Mutating a nanobody against a DUF4367 protein

The nanobody covers a mixed surface on its target, a DUF4367 domain-containing protein from Bacillota: largely hydrophobic strands, together with neighbouring helices and loops that carry polar and charged groups. All structures and binding outcomes here come from computational prediction, not measurement.

Target sequence: MGTYVEKPSLKVDWEQYADHATNDSMVKRGINQEMVDSYVANGKALSQGNGKYAFVSRDGVAVVTSNGKLVTTWSSANFDANMLEIVDKLFGKGK

Starting nanobody: QVQLVESGGGLVQAGGSLRLSCAASGSIYDAKKLGWYRQAPGKQRELVAAINFLEFETYADSVKGRFTLSRDNAKNTVYLQMNSLKPEDTAVYYCNVYDLDEYWGQGTQVTVSS

Predicted starting complex, target first:
Amino acid sequence: MGTYVEKPSLKVDWEQYADHATNDSMVKRGINQEMVDSYVANGKALSQGNGKYAFVSRDGVAVVTSNGKLVTTWSSANFDANMLEIVDKLFGKGK
Amino acid sequence: QVQLVESGGGLVQAGGSLRLSCAASGSIYDAKKLGWYRQAPGKQRELVAAINFLEFETYADSVKGRFTLSRDNAKNTVYLQMNSLKPEDTAVYYCNVYDLDEYWGQGTQVTVSS
Repeated sequence: MGTYVEKPSLKVDWEQYADHATNDSMVKRGINQEMVDSYVANGKALSQGNGKYAFVSRDGVAVVTSNGKLVTTWSSANFDANMLEIVDKLFGKGK
Repeated sequence: QVQLVESGGGLVQAGGSLRLSCAASGSIYDAKKLGWYRQAPGKQRELVAAINFLEFETYADSVKGRFTLSRDNAKNTVYLQMNSLKPEDTAVYYCNVYDLDEYWGQGTQVTVSS
């Protein structure tokens, strides 16, 4: 699990890194670019090392490199029990 | 579709070590969860070790401290390092990858003799 850190000033670079495979995964998961940007903007940051950050919000998670490449994203509709526990720890239960 | 092929199983003496590998035919970099399950004769398949996309690792109590899950995303490969093996670890070991769909390998036999 990543380590909670102060939120870096980081955004996904959709022009440089949005490739066909990333877009296909997002469509299958019901996630668009605006939702990912919201996860990054509103999420709390966990550092995964090697220049990767997970931005965790109640609505979803985006994992982004320091260069702005989206590694993966999942909405709250796909959270498993471990993800719900992490969200509860970061934001408090029921909130 | 992702295909998974396990290797590294075999016969080993108690106290020995094995390293299992699971090669994926496609990228596993963005998978939600991946890991290893095992099934002994007459028993249900059970979780051995898993890691999710937040790098949260889960191990069965029976293998904690002895088994280590790792992955090499560049090689699309998941590993299970198995140390201090016991006869109770004898099972078919299955690689598992979960995104929206769930994918399983065919399994590799591990046999630990006393």

Residues are numbered sequentially along each chain, without an antibody scheme. At the start, the binder's CDR1 sets Tyr29 against target Val71 and Asp30 against target Ser25 and Arg29. CDR2, from Phe53 to Phe56, lies across the target's strands and reaches its N-terminus and last helix, while CDR3 contributes Leu100. Each candidate is compared with its parent, the best design so far.

1. L54R replaces a CDR2 leucine that rests against target Val56 and Ile86 and shares a backbone hydrogen bond with Gly2. The result is a large predicted loss. The arginine variant cannot be placed reliably, so its contacts are unknown, but a charged group is probably hard to accommodate beside these aliphatic side chains.

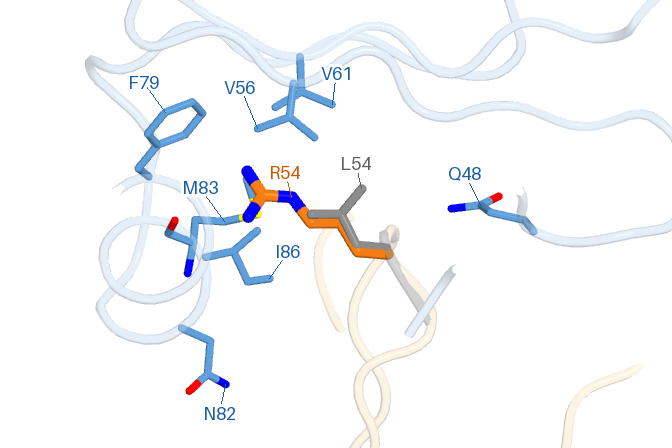
L54R superimposed on the parent's pose, with the old side chain gray, the new one orange and target residues, including Val56, Met83 and Ile86, blue. The close-ups each come from a single predicted structure, whose polar contacts are dashed; the description keeps to bonds found in a majority of the models.

2. E55D shortens a CDR2 glutamate that forms a salt bridge with target Lys52, leans on Gln48 and pairs with the backbone of Met1. Predicted binding is essentially unchanged, and Glu55 stays. Aspartate keeps only the backbone hydrogen bond, which suggests that the salt bridge adds little in this pose, as is common for exposed ion pairs.

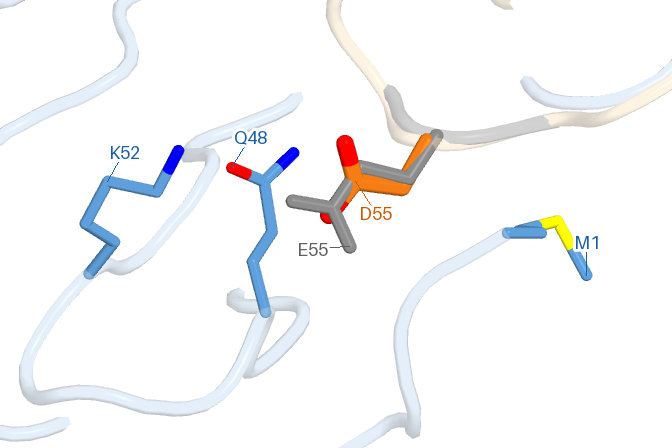
E55D with target Met1, Gln48 and Lys52.

3. L54K puts lysine in place of the leucine lying against target Val56 and Ile86. Predicted binding is greatly reduced, and no dependable pose emerges. Lysine and arginine both offer an aliphatic stem, yet neither substitutes for leucine. The likely cost is stripping water from a positive charge in a hydrophobic setting.

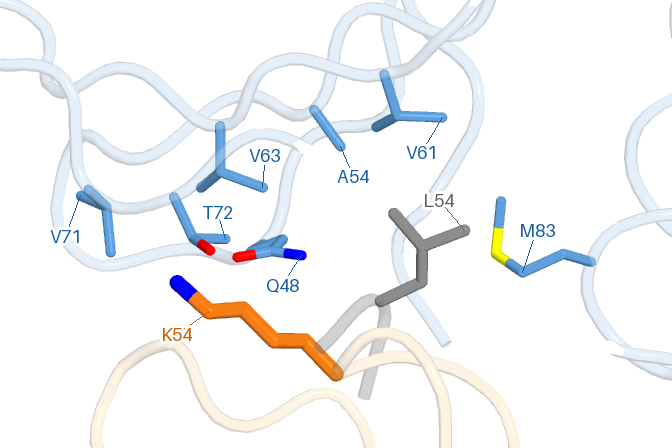
L54K superimposed on the parent's pose, near target Val61, Val63 and Met83.

4. F56Q exchanges the CDR2 ring that touches target Asn82 for a polar amide. Predicted binding is about the same, so the parent is retained. Glutamine lies against target Met1 and Ile86 instead. In this arrangement, the position appears to have no particular need for an aromatic side chain.

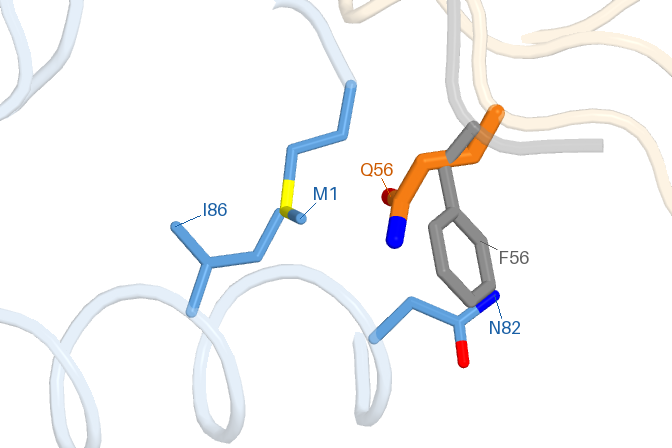
F56Q with target Met1, Asn82 and Ile86.

5. D99N neutralizes a CDR3 aspartate that only grazes target Arg29 and Trp74. There is no appreciable predicted change, and the mutation is not kept. Asparagine hydrogen bonds to target Arg29 and rests on Trp74. These closer contacts may simply offset the lost attraction between opposite charges.

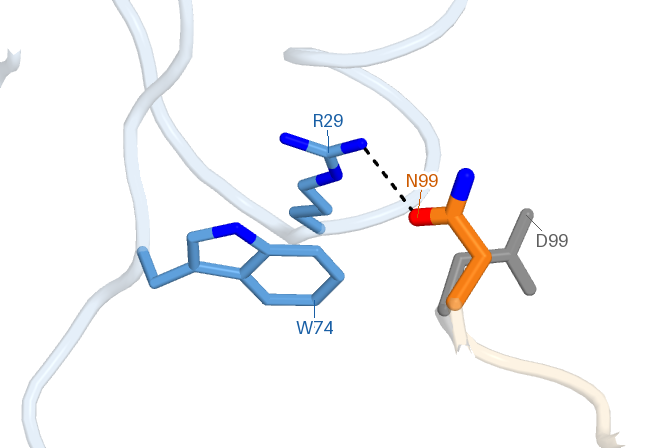
D99N with target Arg29 and Trp74.

6. L100F enlarges the CDR3 leucine nestled among target Lys28, Arg29 and Trp74. Predicted binding is reduced. The modelled complex is too uncertain to assign new contacts, though a broad, rigid ring may fit poorly where the smaller leucine meets the indole and the basic side chains.

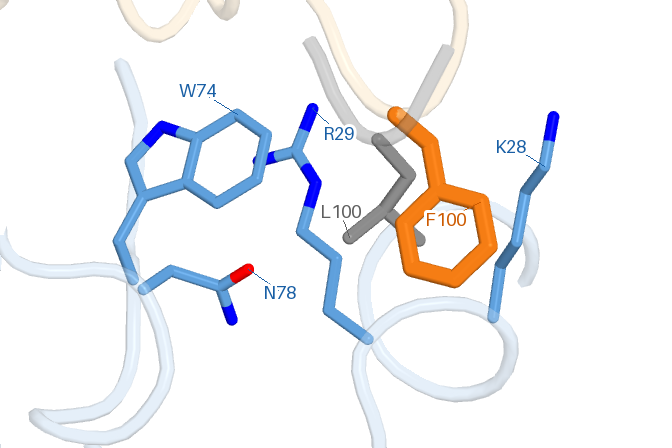
L100F with target Lys28, Arg29 and Trp74.

7. F53P changes a CDR2 phenylalanine that contacts target Val61, Thr72, Trp74 and Met83, and whose backbone hydrogen bonds to Gln48. This brings a large predicted loss, with no trustworthy pose. Proline removes the aromatic surface and the backbone NH while restricting the loop's shape, and any of these could be responsible.

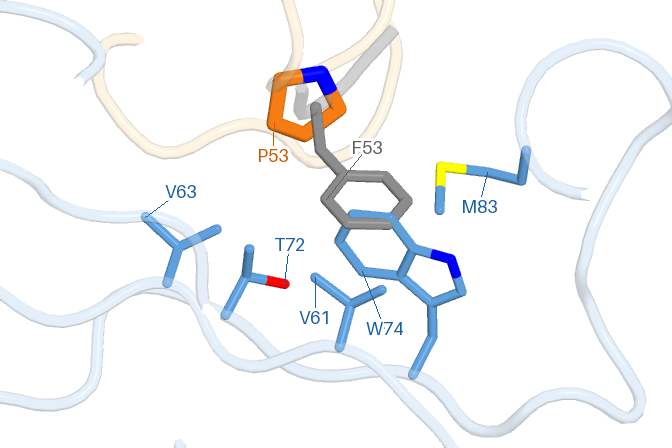
F53P with target Val61, Thr72, Trp74 and Met83.

8. F53R puts arginine in place of that same ring, which sits against target Val61, Thr72, Trp74 and Met83. Predicted binding is improved, and this candidate becomes the parent. Arg53 stays against target Trp74 and Met83, hydrogen bonds to the backbone of Asn78, and bonds to Trp74 through its own backbone. Arginine probably suits this spot because its stem preserves packing while its tip reaches a polar partner. The whole binder shifts too: its Tyr29 trades packing against target Val71 for Ser25, its Lys32 meets target Asp80, and its Asp30 meets target Trp74 while giving up backbone hydrogen bonds to Arg29 and Thr72.

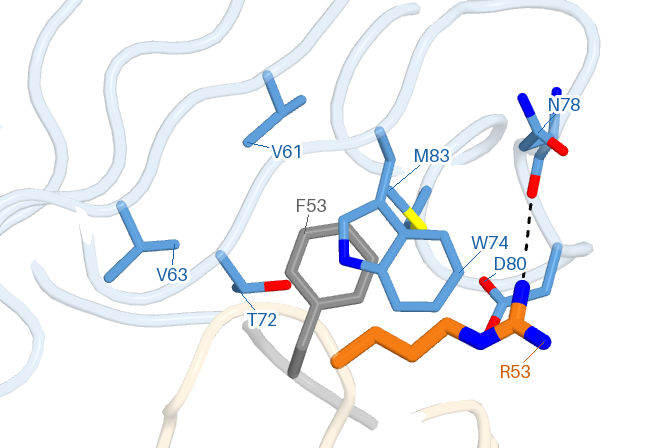
F53R with target Trp74, Asn78, Asp80 and Met83.

9. Y29E replaces a CDR1 tyrosine that now lies along target Thr22, Ser25 and Arg29, hydrogen bonding to Thr22 and the Val71 backbone. It gives a predicted gain and is carried forward with F53R. Glu29 forms salt bridges with target Lys28 and Arg29, hydrogen bonds to Ser25, and also engages Arg29 through its backbone. A carboxylate seems to complement this basic helix face better than a neutral ring.

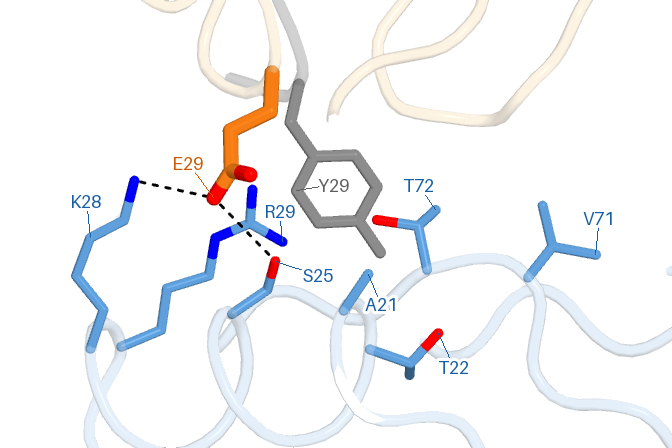
Y29E with target Thr22, Ser25, Lys28 and Arg29.

10. E57Q removes the charge from a CDR2 glutamate that, in the new parent, pairs with target Lys52 and makes a backbone hydrogen bond to Gln48. The outcome is a predicted loss. Gln57 merely brushes target Asn50, and binder Phe56 leaves target Leu46 and Ala54, although binder Leu54 gains a backbone bond to target Gln48. Since glutamine is nearly the same size, the charge probably helps hold this stretch in place.

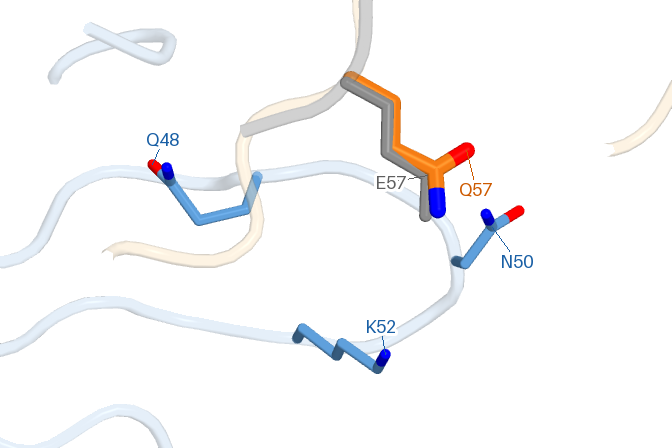
E57Q with target Gln48, Asn50 and Lys52.

11. R53K swaps one basic residue for another. In the current parent, Arg53 contacts target Trp74 and Met83, hydrogen bonds to the Asn78 backbone and also forms a salt bridge with Asp80. Predicted binding is sharply reduced. Lysine retains only packing against Trp74, and binder Glu29 and Glu57 lose their backbone hydrogen bonds. Positive charge alone seems insufficient without the flat guanidinium group, which can donate hydrogen bonds in several directions.

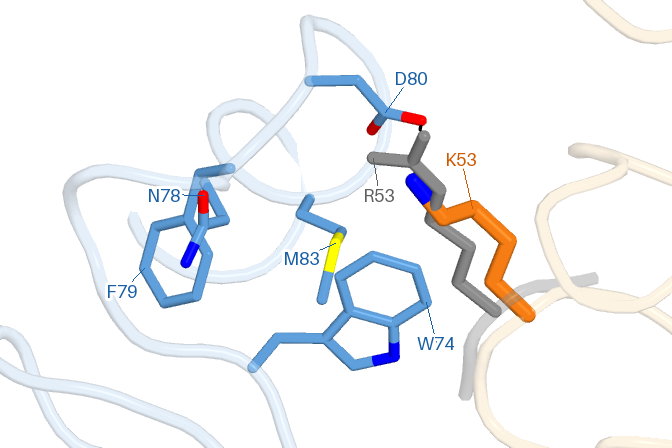
R53K with target Trp74, Asn78, Asp80 and Met83.

12. E29D shortens the CDR1 acid that engages target Ser25, Lys28 and Arg29. Predicted binding is effectively unchanged, and the parent keeps Glu29. Aspartate reproduces the same hydrogen bonds and salt bridges, perhaps because the target's long, flexible basic side chains can adjust to its shorter reach.

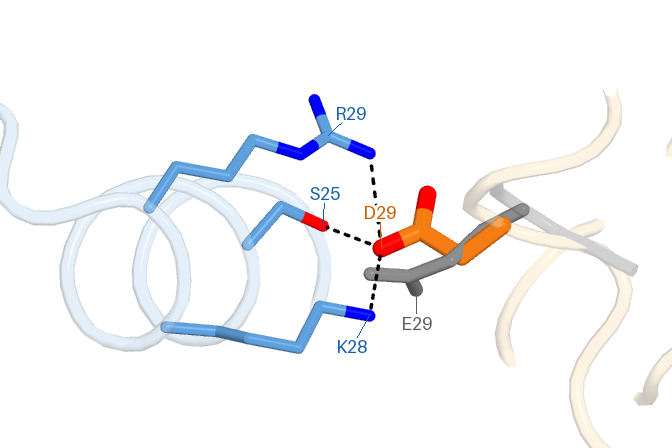
E29D with target Ser25, Lys28 and Arg29.

13. K32W substitutes tryptophan for the CDR1 lysine resting against target Asp80. A large predicted loss follows. The binder adopts a different pose, with Trp32 against target Trp74 and Asn78. The indole may be too bulky for the parent's arrangement, and removing a positive charge near Asp80 may add to the cost.

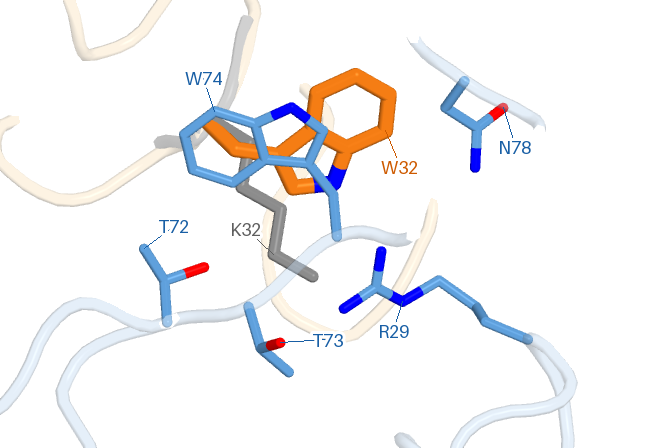
K32W with the parent superimposed on the candidate, near target Arg29, Trp74 and Asn78.

14. F56S trims a CDR2 ring that now contacts target Met1, Gly2, Leu46, Gln48 and Ala54. Predicted binding is greatly reduced. Serine touches Met1 and makes a backbone hydrogen bond to Gln48. Binder Leu54 picks up packing, but binder Glu29 and Asp30 both lose their salt bridges to target Lys28. F56Q was tolerated when the ring touched only target Asn82, so the ring has probably become important in its new surroundings, although serine's smaller size could also explain the difference.

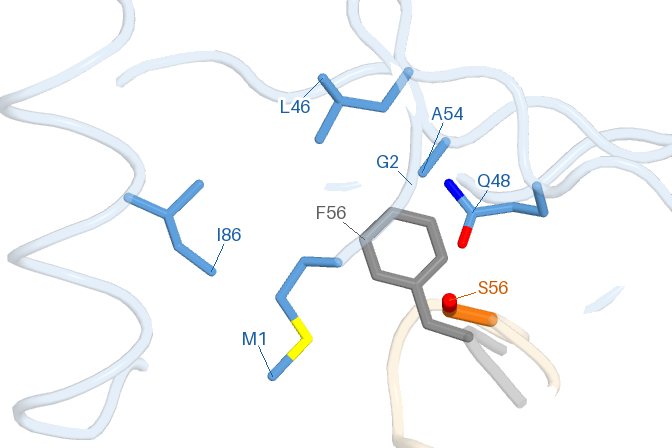
F56S with target Met1, Gly2, Leu46, Gln48 and Ala54.

15. R53T places a short, branched residue where arginine spans target Trp74, Asn78, Asp80 and Met83. The predicted loss is large. Threonine touches only Trp74, the pose shifts, and binder Glu29 loses its salt bridge to target Lys28 and its backbone bond to Arg29. As with lysine, the effects reach CDR1, suggesting that Arg53 helps position the whole binder.

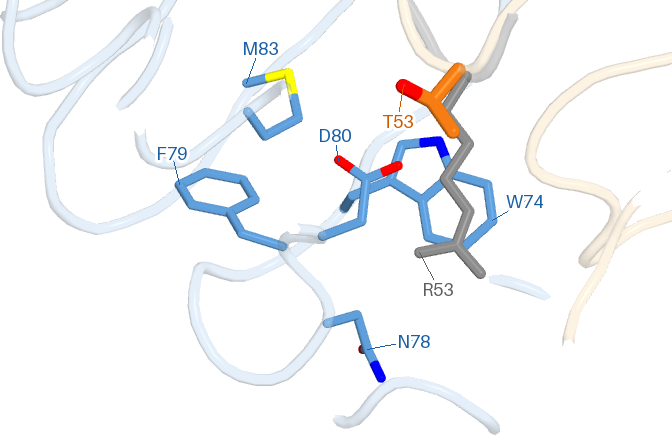
R53T with target Trp74, Asn78, Asp80 and Met83.

16. D30L puts leucine in place of the CDR1 aspartate that pairs with target Lys28 and Arg29 and leans on Trp74. Predicted binding is much reduced. Leucine lies against target Arg29 and Trp74 but cannot form salt bridges. Binder Glu29 also loses its pairing with target Lys28, and binder Arg53 leaves target Met83, while binder Leu54 gains some packing. Hydrophobic contact apparently cannot replace negative charge beside this helix.

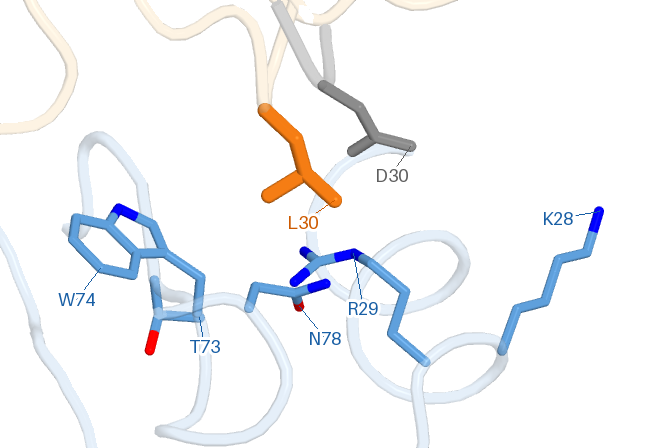
D30L with target Lys28, Arg29 and Trp74.

The best design overall is candidate 9, carrying Y29E and F53R. It shows a large predicted gain over the starting nanobody, and its interface is modelled with confidence.

Final sequence: QVQLVESGGGLVQAGGSLRLSCAASGSIEDAKKLGWYRQAPGKQRELVAAINRLEFETYADSVKGRFTLSRDNAKNTVYLQMNSLKPEDTAVYYCNVYDLDEYWGQGTQVTVSS

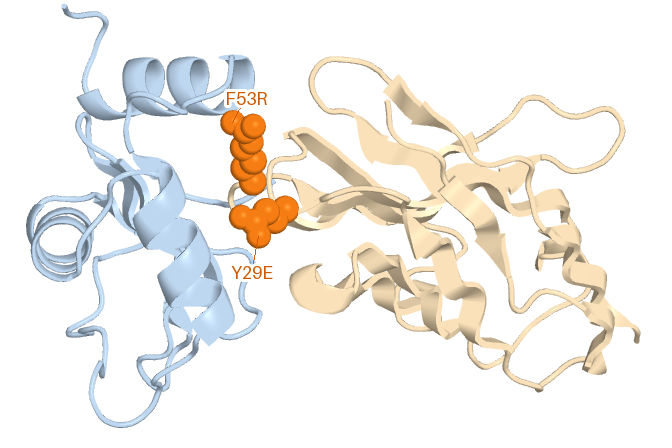
The final complex, with the target pale blue, the binder pale orange and the Y29E and F53R side chains as orange spheres.

The predictions favor a binder that matches the charges around this site and covers the hydrophobic surface between them. In CDR1, that means acids at positions 29 and 30 facing target Lys28 and Arg29, with glutamate or aspartate serving about equally at 29. At binder position 53 they favor arginine, which lies against target Trp74 and Met83 while reaching Asn78 and Asp80. The rest of CDR2 supplies Leu54 against target Val61 and Met83, Phe56 over target Leu46 and Ala54, and an acid at 57 for target Lys52. Binder Glu55 also pairs with that lysine, although positions 54 and 55 were varied only in the starting pose.

In the binder, the predictions argue against positive charge at 54, neutral replacements at 30 or 57, bulky rings at 32 or 100, serine at 56, and proline, lysine or threonine at 53. Because one mutation can shift the pose, each of these preferences is best read against the parent in which it was tested.